# Side-chain replacements in a nanobody against a Pseudomonas CI repressor-type protein

The target is a bacteriophage CI repressor helix-turn-helix domain-containing protein from Pseudomonas: MSTNLLSPVLTRLKLLMGCETDAELSRALAISPQTLSSWKVRDSIPYSICIAIARQHACSLDWLLLGEPVQHRNADKDDWERDMLERLRTLSADDRQAVLLLIQDKQRIQQLEQQLSALAKHLPDTISR

The starting binder is a nanobody (VHH): EVQLVESGGGLVQAGGSLRLSCAASGSISDDSVKRWYRQAPGKQRELVASINGKGKGGYVDSVKGRFTISRDNAENTLYLQMNSLKPEDTAVYYCWDGFVTSPDLSYWGQGTQVTVSS

Folding the sequences together gives this model.
């Protein structure tokens, strides 16, 4: 059975862009009416345009494509990453290299700890000594 | 240079109503699209409603039937009437005014807090 995947996306695009007709929407998206008709005939979602529109108009791509309500942001992770990048940008090249070496050392330790934990599971007990 | 200033936010009990206003400090085209967005704590900003230059409003599903967007071009003012408010409507509400084909020429308000208590 054919599903009309495009129709809900066009409805949300019209809402966002303030358009009532396909002709108005094609002008707002800077595409020809023939291009819009082609999408409708093939039931094709114009993903690259949707990505650009979501970015330019401050809306969620998940909402635009799927109609899903906005999701909880992982704000702690995004804030931490942004802060870390800003701090690294203020360092000299030598100091950035020193930080990278420290990161590598910590990653190696974590990897070794994971390997040791896995080995301990395969030796359930008993090695007294 | 145009500035947008929201007002009308506040604390209200569930089931109540609020009317938000967004006043522009200068003239913006009558053909511009105007929007309300909101951002709840810990969530992404989301579109709530839009209105075109002809006065036709549209709404996301979560507010349809409860919220009404309107504009007064003579007063350069955008409104959002919010009825049957729910705790899920708690957010900072922002107005947006601009041209959809040239979003770099758009303006944002500073936001007004709406808090709906149960």
């Amino acid at each position: 059975m054919s599903t009309n995947l495009l129709s809900p996306v066009l409805t949300r695009l019209k809402l966002l862009m303030g358009c009532e007709t396909d002709a108005e929407l094609s002008r707002a998206l800077a595409i020809s009416p023939q291009t819009l008709s082609s999408w409708k005939v093939r039931d094709s979602i114009p993903y690259s345009i949707c990505i650009a529109i979501a970015r330019q108009h401050a809306c969620s791509l998940d909402w635009l494509l799927l109609g899903e309500p906005v999701q909880h942001r992982n704000a702690d992770k995004d804030d931490w990453e942004r802060d870390m990048l800003e701090r690294l940008r203020t360092l000299s090249a030598d100091d950035r290299q020193a930080v990278l070496l420290l990161i590598q050392d910590k990653q190696r330790i974590q990897q070794l700890e994971q390997q040791l934990s896995a080995l301990a599971k395969h030796l359930p007990d008993t090695i007294s000594r | 240079e145009v500035q947008l200033v929201e007002s009308g936010g506040g604390l209200v009990q569930a089931g109540g109503s609020l009317r938000l206003s967004c006043a522009a400090s200068g003239s913006i085209s009558d053909d511009s699209v105007k929007r309300w967005y909101r951002q709840a704590p810990g969530k992404q900003r989301e579109l709530v409603a839009s209105i075109n230059g002809k006065g036709k409003g549209g709404y996301v599903d979560s507010v349809k039937g409860r919220f009404t967007i309107s504009r007064d071009n003579a007063e350069n003012t955008l409104y959002l009437q919010m009825n049957s408010l729910k705790p899920e409507d708690t957010a900072v509400y922002y107005c947006w005014d601009g041209f959809v084909t040239s979003p770099d020429l758009s303006y944002w308000g500073q936001g007004t807090q709406v808090t709906v208590s149960s």

The site combines helical target residues, including L15, L16, M17, E24, H57 and W63, with loop residues such as G18, E20, A58 and V70. The nanobody reaches it with its framework and all three variable loops, CDR1 to CDR3. Numbering runs sequentially along each chain, without an antibody scheme.

Every structure and outcome here is computed, with nothing measured. Each round makes one replacement in the current lead, the best binder so far.

## Round 1: K54→D

Predicted binding for the K54→D variant is far weaker than for the starting design. In CDR2, K54 forms a salt bridge with target E24, and the variant cannot be placed reliably. Aspartate reverses the charge, probably turning attraction into repulsion.

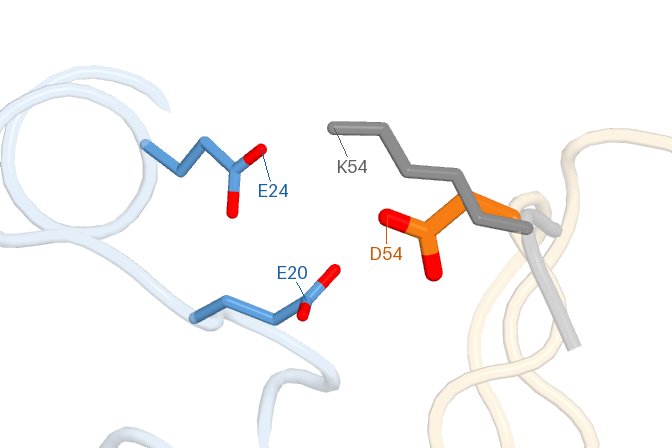
K54→D laid onto the earlier pose near E20 and E24, with the old side chain gray, the new one orange and target residues blue. The close-ups each come from a single predicted structure, whose polar contacts are dashed; only those that persist from model to model count as bonds in the text.

## Round 2: V33→A

The modelled consequence of V33→A is a large loss of binding, with no dependable pose. V33 in CDR1 only grazes target L16, M17 and G18, so its contacts explain little. Its branched side chain may support neighbouring binder residues in a way alanine cannot.

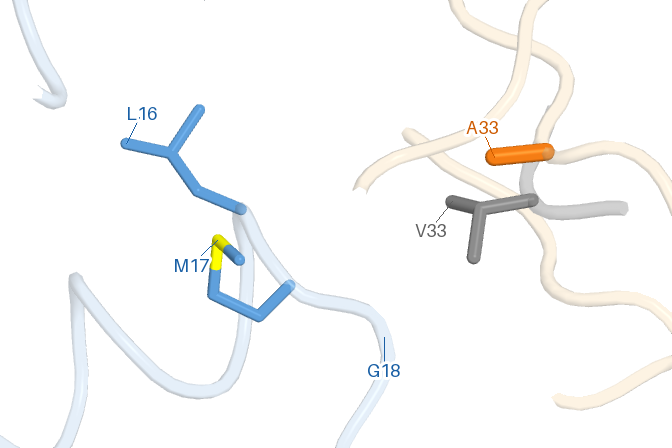
V33→A near target L16, M17 and G18.

## Round 3: P103→L

Against the current lead, P103→L is predicted to win on binding. Both side chains rest against target Q56 and H57 from CDR3. Meanwhile, binder V100 trades its backbone hydrogen bond to H57 for packing against that residue. Leucine frees the backbone from proline's ring, which may let the loop settle more comfortably. The replacement is carried forward.

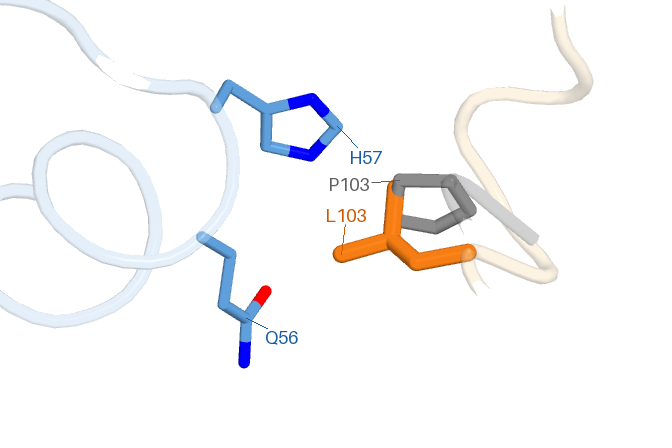
P103→L beside target Q56 and H57.

## Round 4: G58→E

The binder carrying G58→E shows a steep drop in predicted affinity. G58 in CDR2 just brushes target L15, and with glutamate there is no convincing complex. Glycine has no side chain and allows unusual backbone angles, so the problem could be crowding or loop strain.

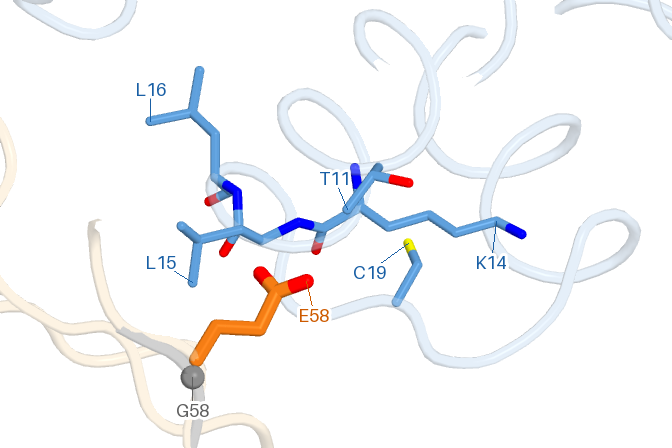
G58→E laid onto the earlier pose near target T11, K14, L15, L16 and C19.

## Round 5: R35→K

R35→K is predicted to be neutral for binding. From CDR1, R35 hydrogen-bonds to target H57 and the L16 backbone, and packs against both residues. Lysine keeps the hydrogen bonds but not the packing. Binder L47 also loses contact with target W63, and binder L103 with H57. The tie suggests that the hydrogen bonds matter most. The lead keeps arginine.

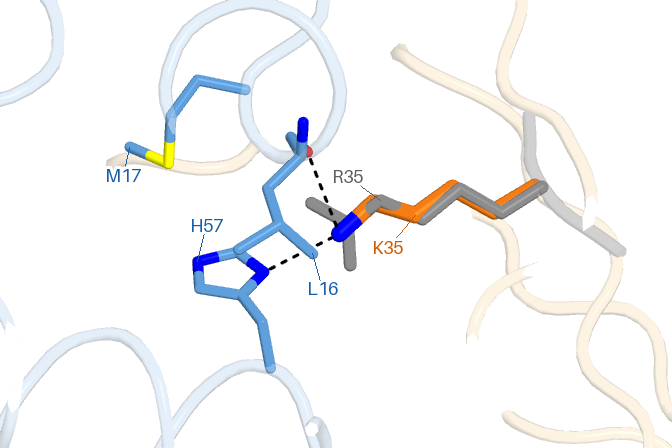
R35→K near target L16, M17 and H57.

## Round 6: V100→F

With V100→F, computed binding is much weaker than the current lead's. V100 in CDR3 nestles against target M17 and H57, whereas the variant finds no reliable position. Phenylalanine is also hydrophobic, but its ring is probably too large for this space.

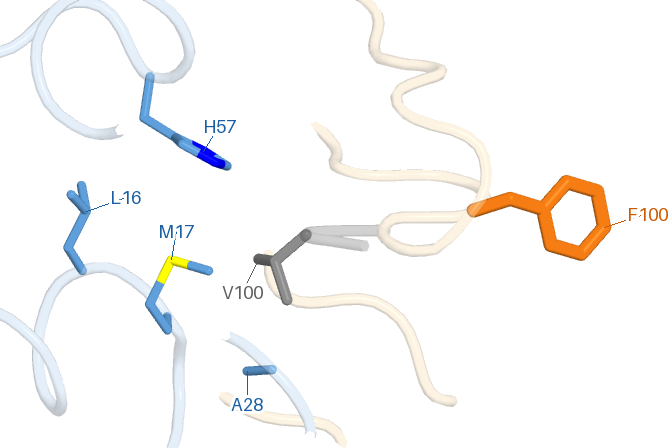
V100→F laid onto the earlier pose among target L16, M17, A28 and H57.

## Round 7: N52→D

Predicted binding strength falls far below the current lead's with N52→D. In CDR2, N52 rests on target G18 and hydrogen-bonds to its backbone and to E20. The variant's pose is uncertain. Aspartate keeps the shape but loses the amide's hydrogen-bond donor and puts negative charge near E20, and either change could hurt.

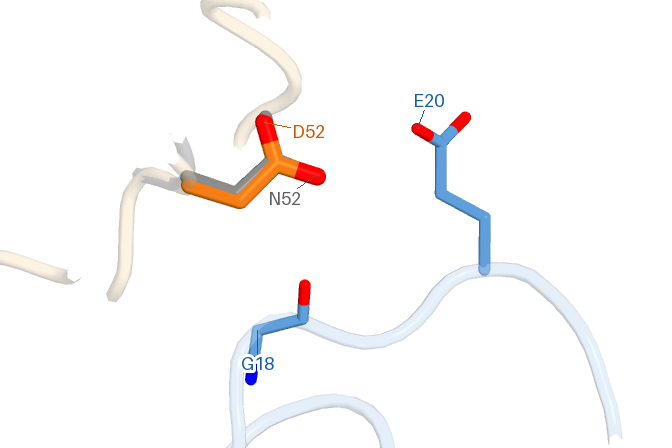
N52→D laid onto the earlier pose beside target G18 and E20.

## Round 8: R35→Y

R35→Y brings a large predicted loss in complex formation, leaving no trustworthy pose. Tyrosine can donate a hydrogen bond, but its rigid, uncharged ring probably cannot reach both the target's L16 backbone and H57 as arginine and lysine do.

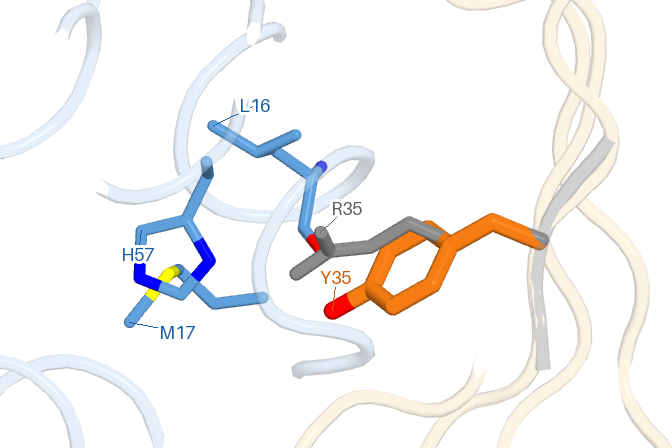
R35→Y laid onto the earlier pose near target L16, M17 and H57.

## Round 9: R35→D

R35→D is expected to lose to the current lead by a wide margin. Arginine's links to target L16 and H57 give way to an unresolved complex. Aspartate is short and negative, with no donor to offer a backbone carbonyl.

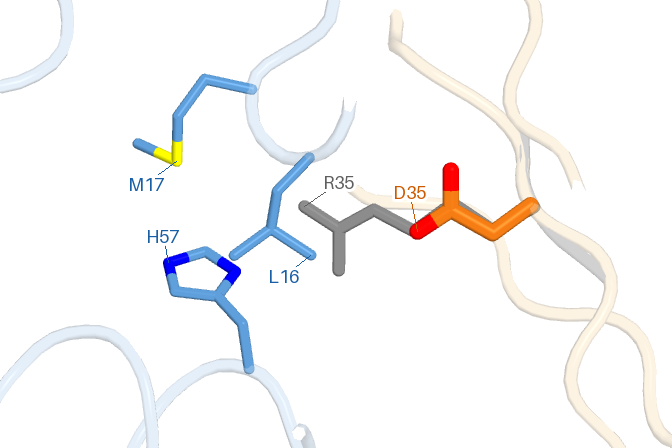
R35→D laid onto the earlier pose near target L16, M17 and H57.

## Round 10: N52→L

The N52→L binder shows a major loss of computed affinity and cannot be positioned with confidence. Leucine is close to asparagine in size but cannot hydrogen-bond to target G18 or E20. Since it is uncharged, this result suggests that repulsion is not the whole story at this position.

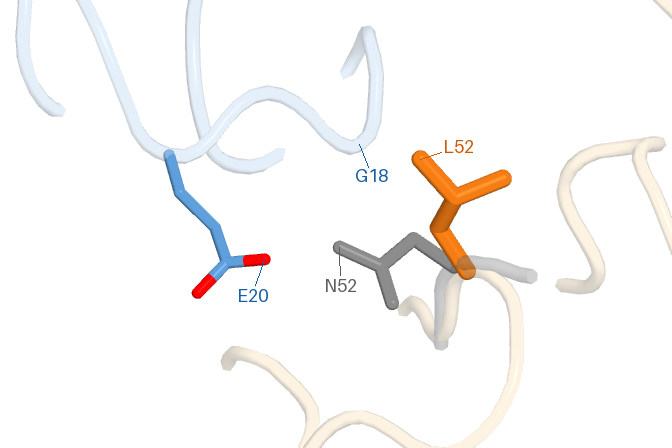
N52→L laid onto the earlier pose beside target G18 and E20.

## Round 11: V100→I

V100→I is predicted to be strongly detrimental to binding. Isoleucine still lies against target M17 and H57, as valine does, but binder L103 loses its contact with H57. That alone hardly explains the drop, since R35→K loses the same contact and ties. Taken with phenylalanine, the result hints that there is no room for even one extra carbon.

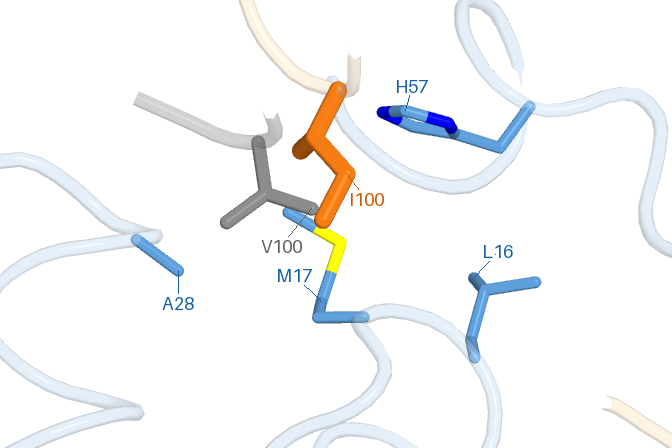
V100→I among target L16, M17, A28 and H57.

## Round 12: Y59→N

For Y59→N, modelled binding is stronger than the current lead's. At the edge of CDR2, tyrosine and the smaller asparagine both only skim target L15. Elsewhere, binder framework residue Q44 gains contact with target S60. The benefit may come from a small shift in how the nanobody sits, though the local contacts do not explain it. N59 joins L103 in the lead.

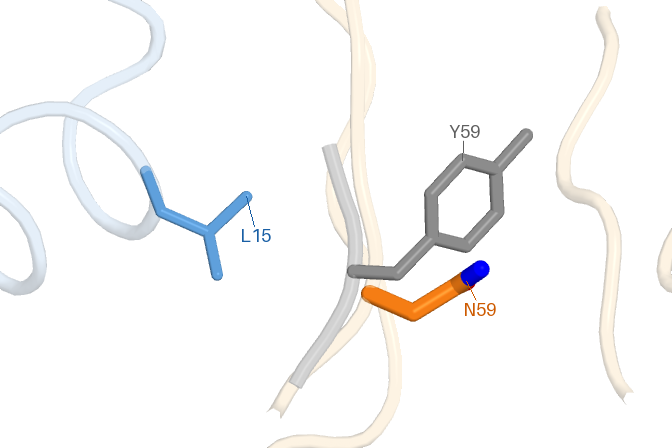
Y59→N near target L15.

## Round 13: N52→Q

Binding for the N52→Q variant is predicted to be far below the current lead's, with no settled pose. Glutamine keeps the amide but extends it by one carbon, probably misaligning it with target G18 and E20. Together with aspartate and leucine, it suggests that both chemistry and length matter here.

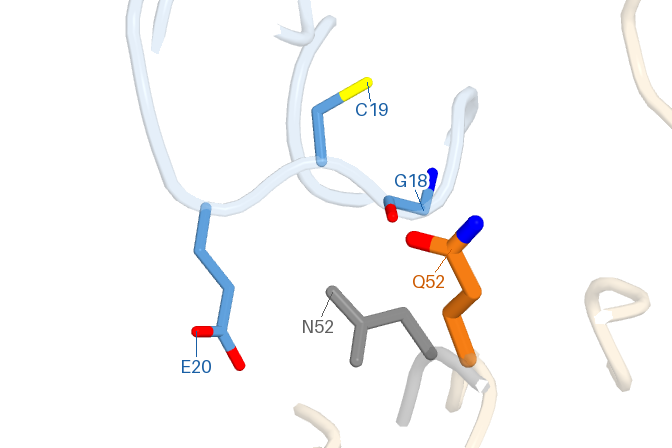
N52→Q near target G18, C19 and E20.

## Round 14: G58→Y

The computed effect of G58→Y is a severe loss of binding. A bulky ring replaces the glycine next to target L15, and no credible complex emerges. Tyrosine and glutamate differ chemically yet fare alike, pointing to a need for space or backbone freedom.

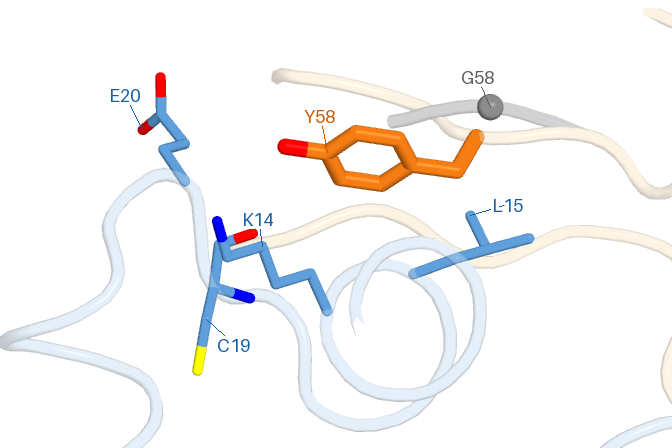
G58→Y laid onto the earlier pose near target K14, L15, C19 and E20.

## Round 15: S50→N

Against the current lead, S50→N is predicted to lose heavily. S50 in CDR2 sits against target L15 and hydrogen-bonds to its backbone, while the variant's placement is unclear. Asparagine can also donate hydrogen bonds, but it may be too large so close to the target's main chain.

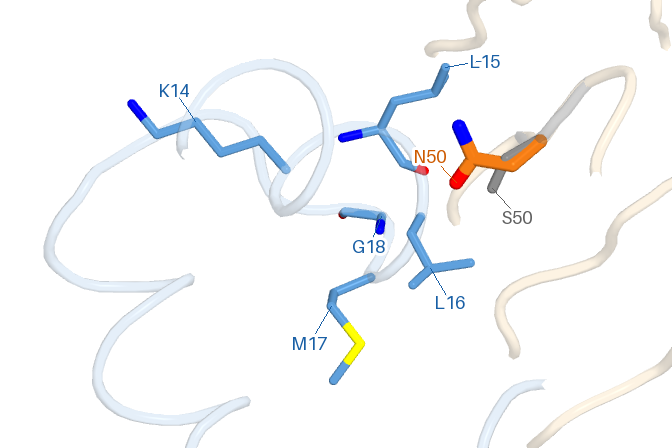
S50→N laid onto the earlier pose beside target K14 through G18.

## Round 16: T101→Q

The binder carrying T101→Q shows essentially no change in predicted affinity. T101 in CDR3 leans on target A28. The longer glutamine keeps that contact and adds a hydrogen bond to the target's R27 backbone. The new bond may only just repay the cost of shedding water and fixing a flexible side chain. Threonine stays.

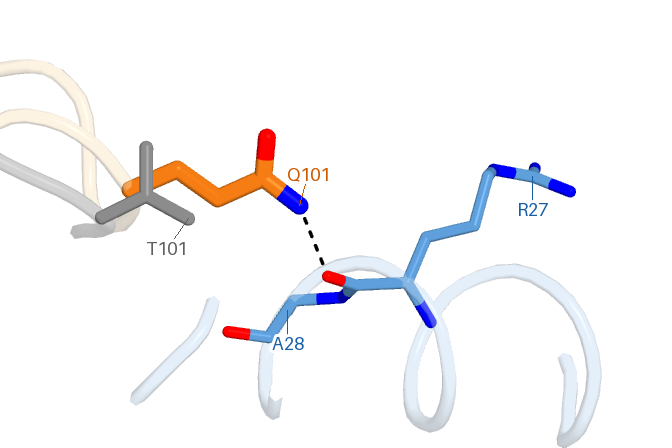
T101→Q beside target R27 and A28.

## Round 17: F99→E

F99→E is predicted to be beneficial for binding. Neither side chain at this CDR3 position makes lasting contact with the target, so the interface offers no direct explanation. Exchanging a hydrophobic ring for a charged group might favor a useful loop shape. E99 is carried forward.

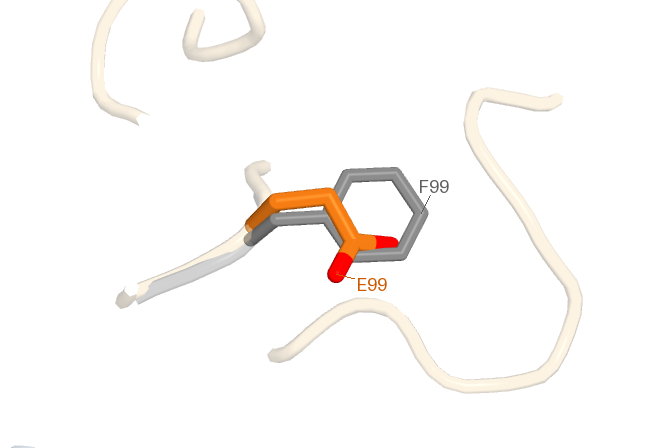
F99→E, with no target residue close enough to draw.

## Round 18: R35→H

With R35→H, expected binding is much weaker than the current lead's, and the pose is in doubt. Histidine is shorter than arginine and mostly uncharged, so it probably cannot bridge the target's L16 backbone and H57. Of the replacements tried here, only lysine holds level.

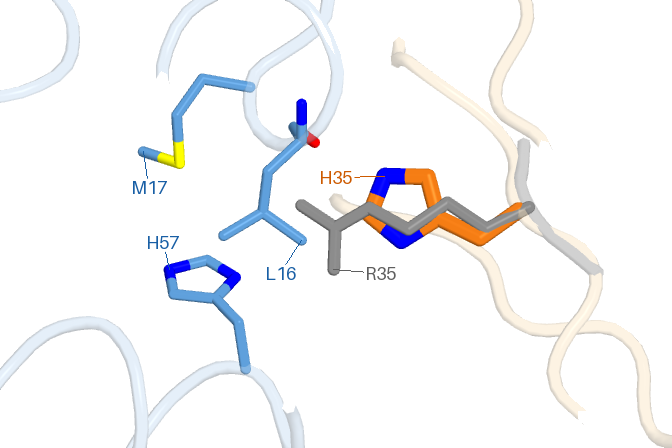
R35→H laid onto the earlier pose near target L16, M17 and H57.

## The resulting design

The best design overall carries Y59→N, F99→E and P103→L: EVQLVESGGGLVQAGGSLRLSCAASGSISDDSVKRWYRQAPGKQRELVASINGKGKGGNVDSVKGRFTISRDNAENTLYLQMNSLKPEDTAVYYCWDGEVTSLDLSYWGQGTQVTVSS

It is predicted to bind far better than the starting nanobody, and its interface is modelled with confidence.

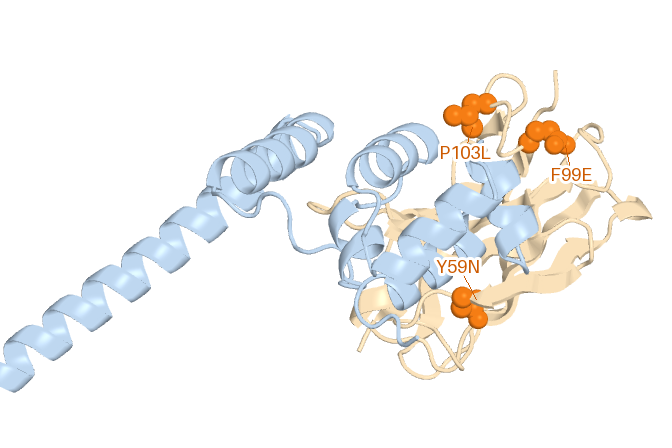
The whole final complex, with the target pale blue, the binder pale orange and the changed side chains as orange spheres.

## What this target wants

The predictions favor well-placed hydrogen-bond donors along the target's L15 to E20 stretch. On the binder, that means a small serine at 50, asparagine at 52, and a long, positive arginine or lysine at 35, which also reaches target H57. K54 supplies a matching charge, forming salt bridges with both E20 and E24 in the final model.

They also favor closely fitted hydrophobic side chains: binder V33 against target G18, V100 against M17, and L103 against Q56 and H57. The framework contributes too, with L47 on target L15, L16 and W63, and Y37 and W108 on A58, though these positions are untested. Binder position 101 accepts threonine or glutamine, while N59 and E99 improve predicted binding with little or no direct contact.

The changes to avoid, by these predictions, are acids at binder positions 35, 52, 54 and 58, rings at 35, extra bulk at 50, 58 and 100, and trimming V33. Even replacements as mild as N52→Q and V100→I carry a large computed cost.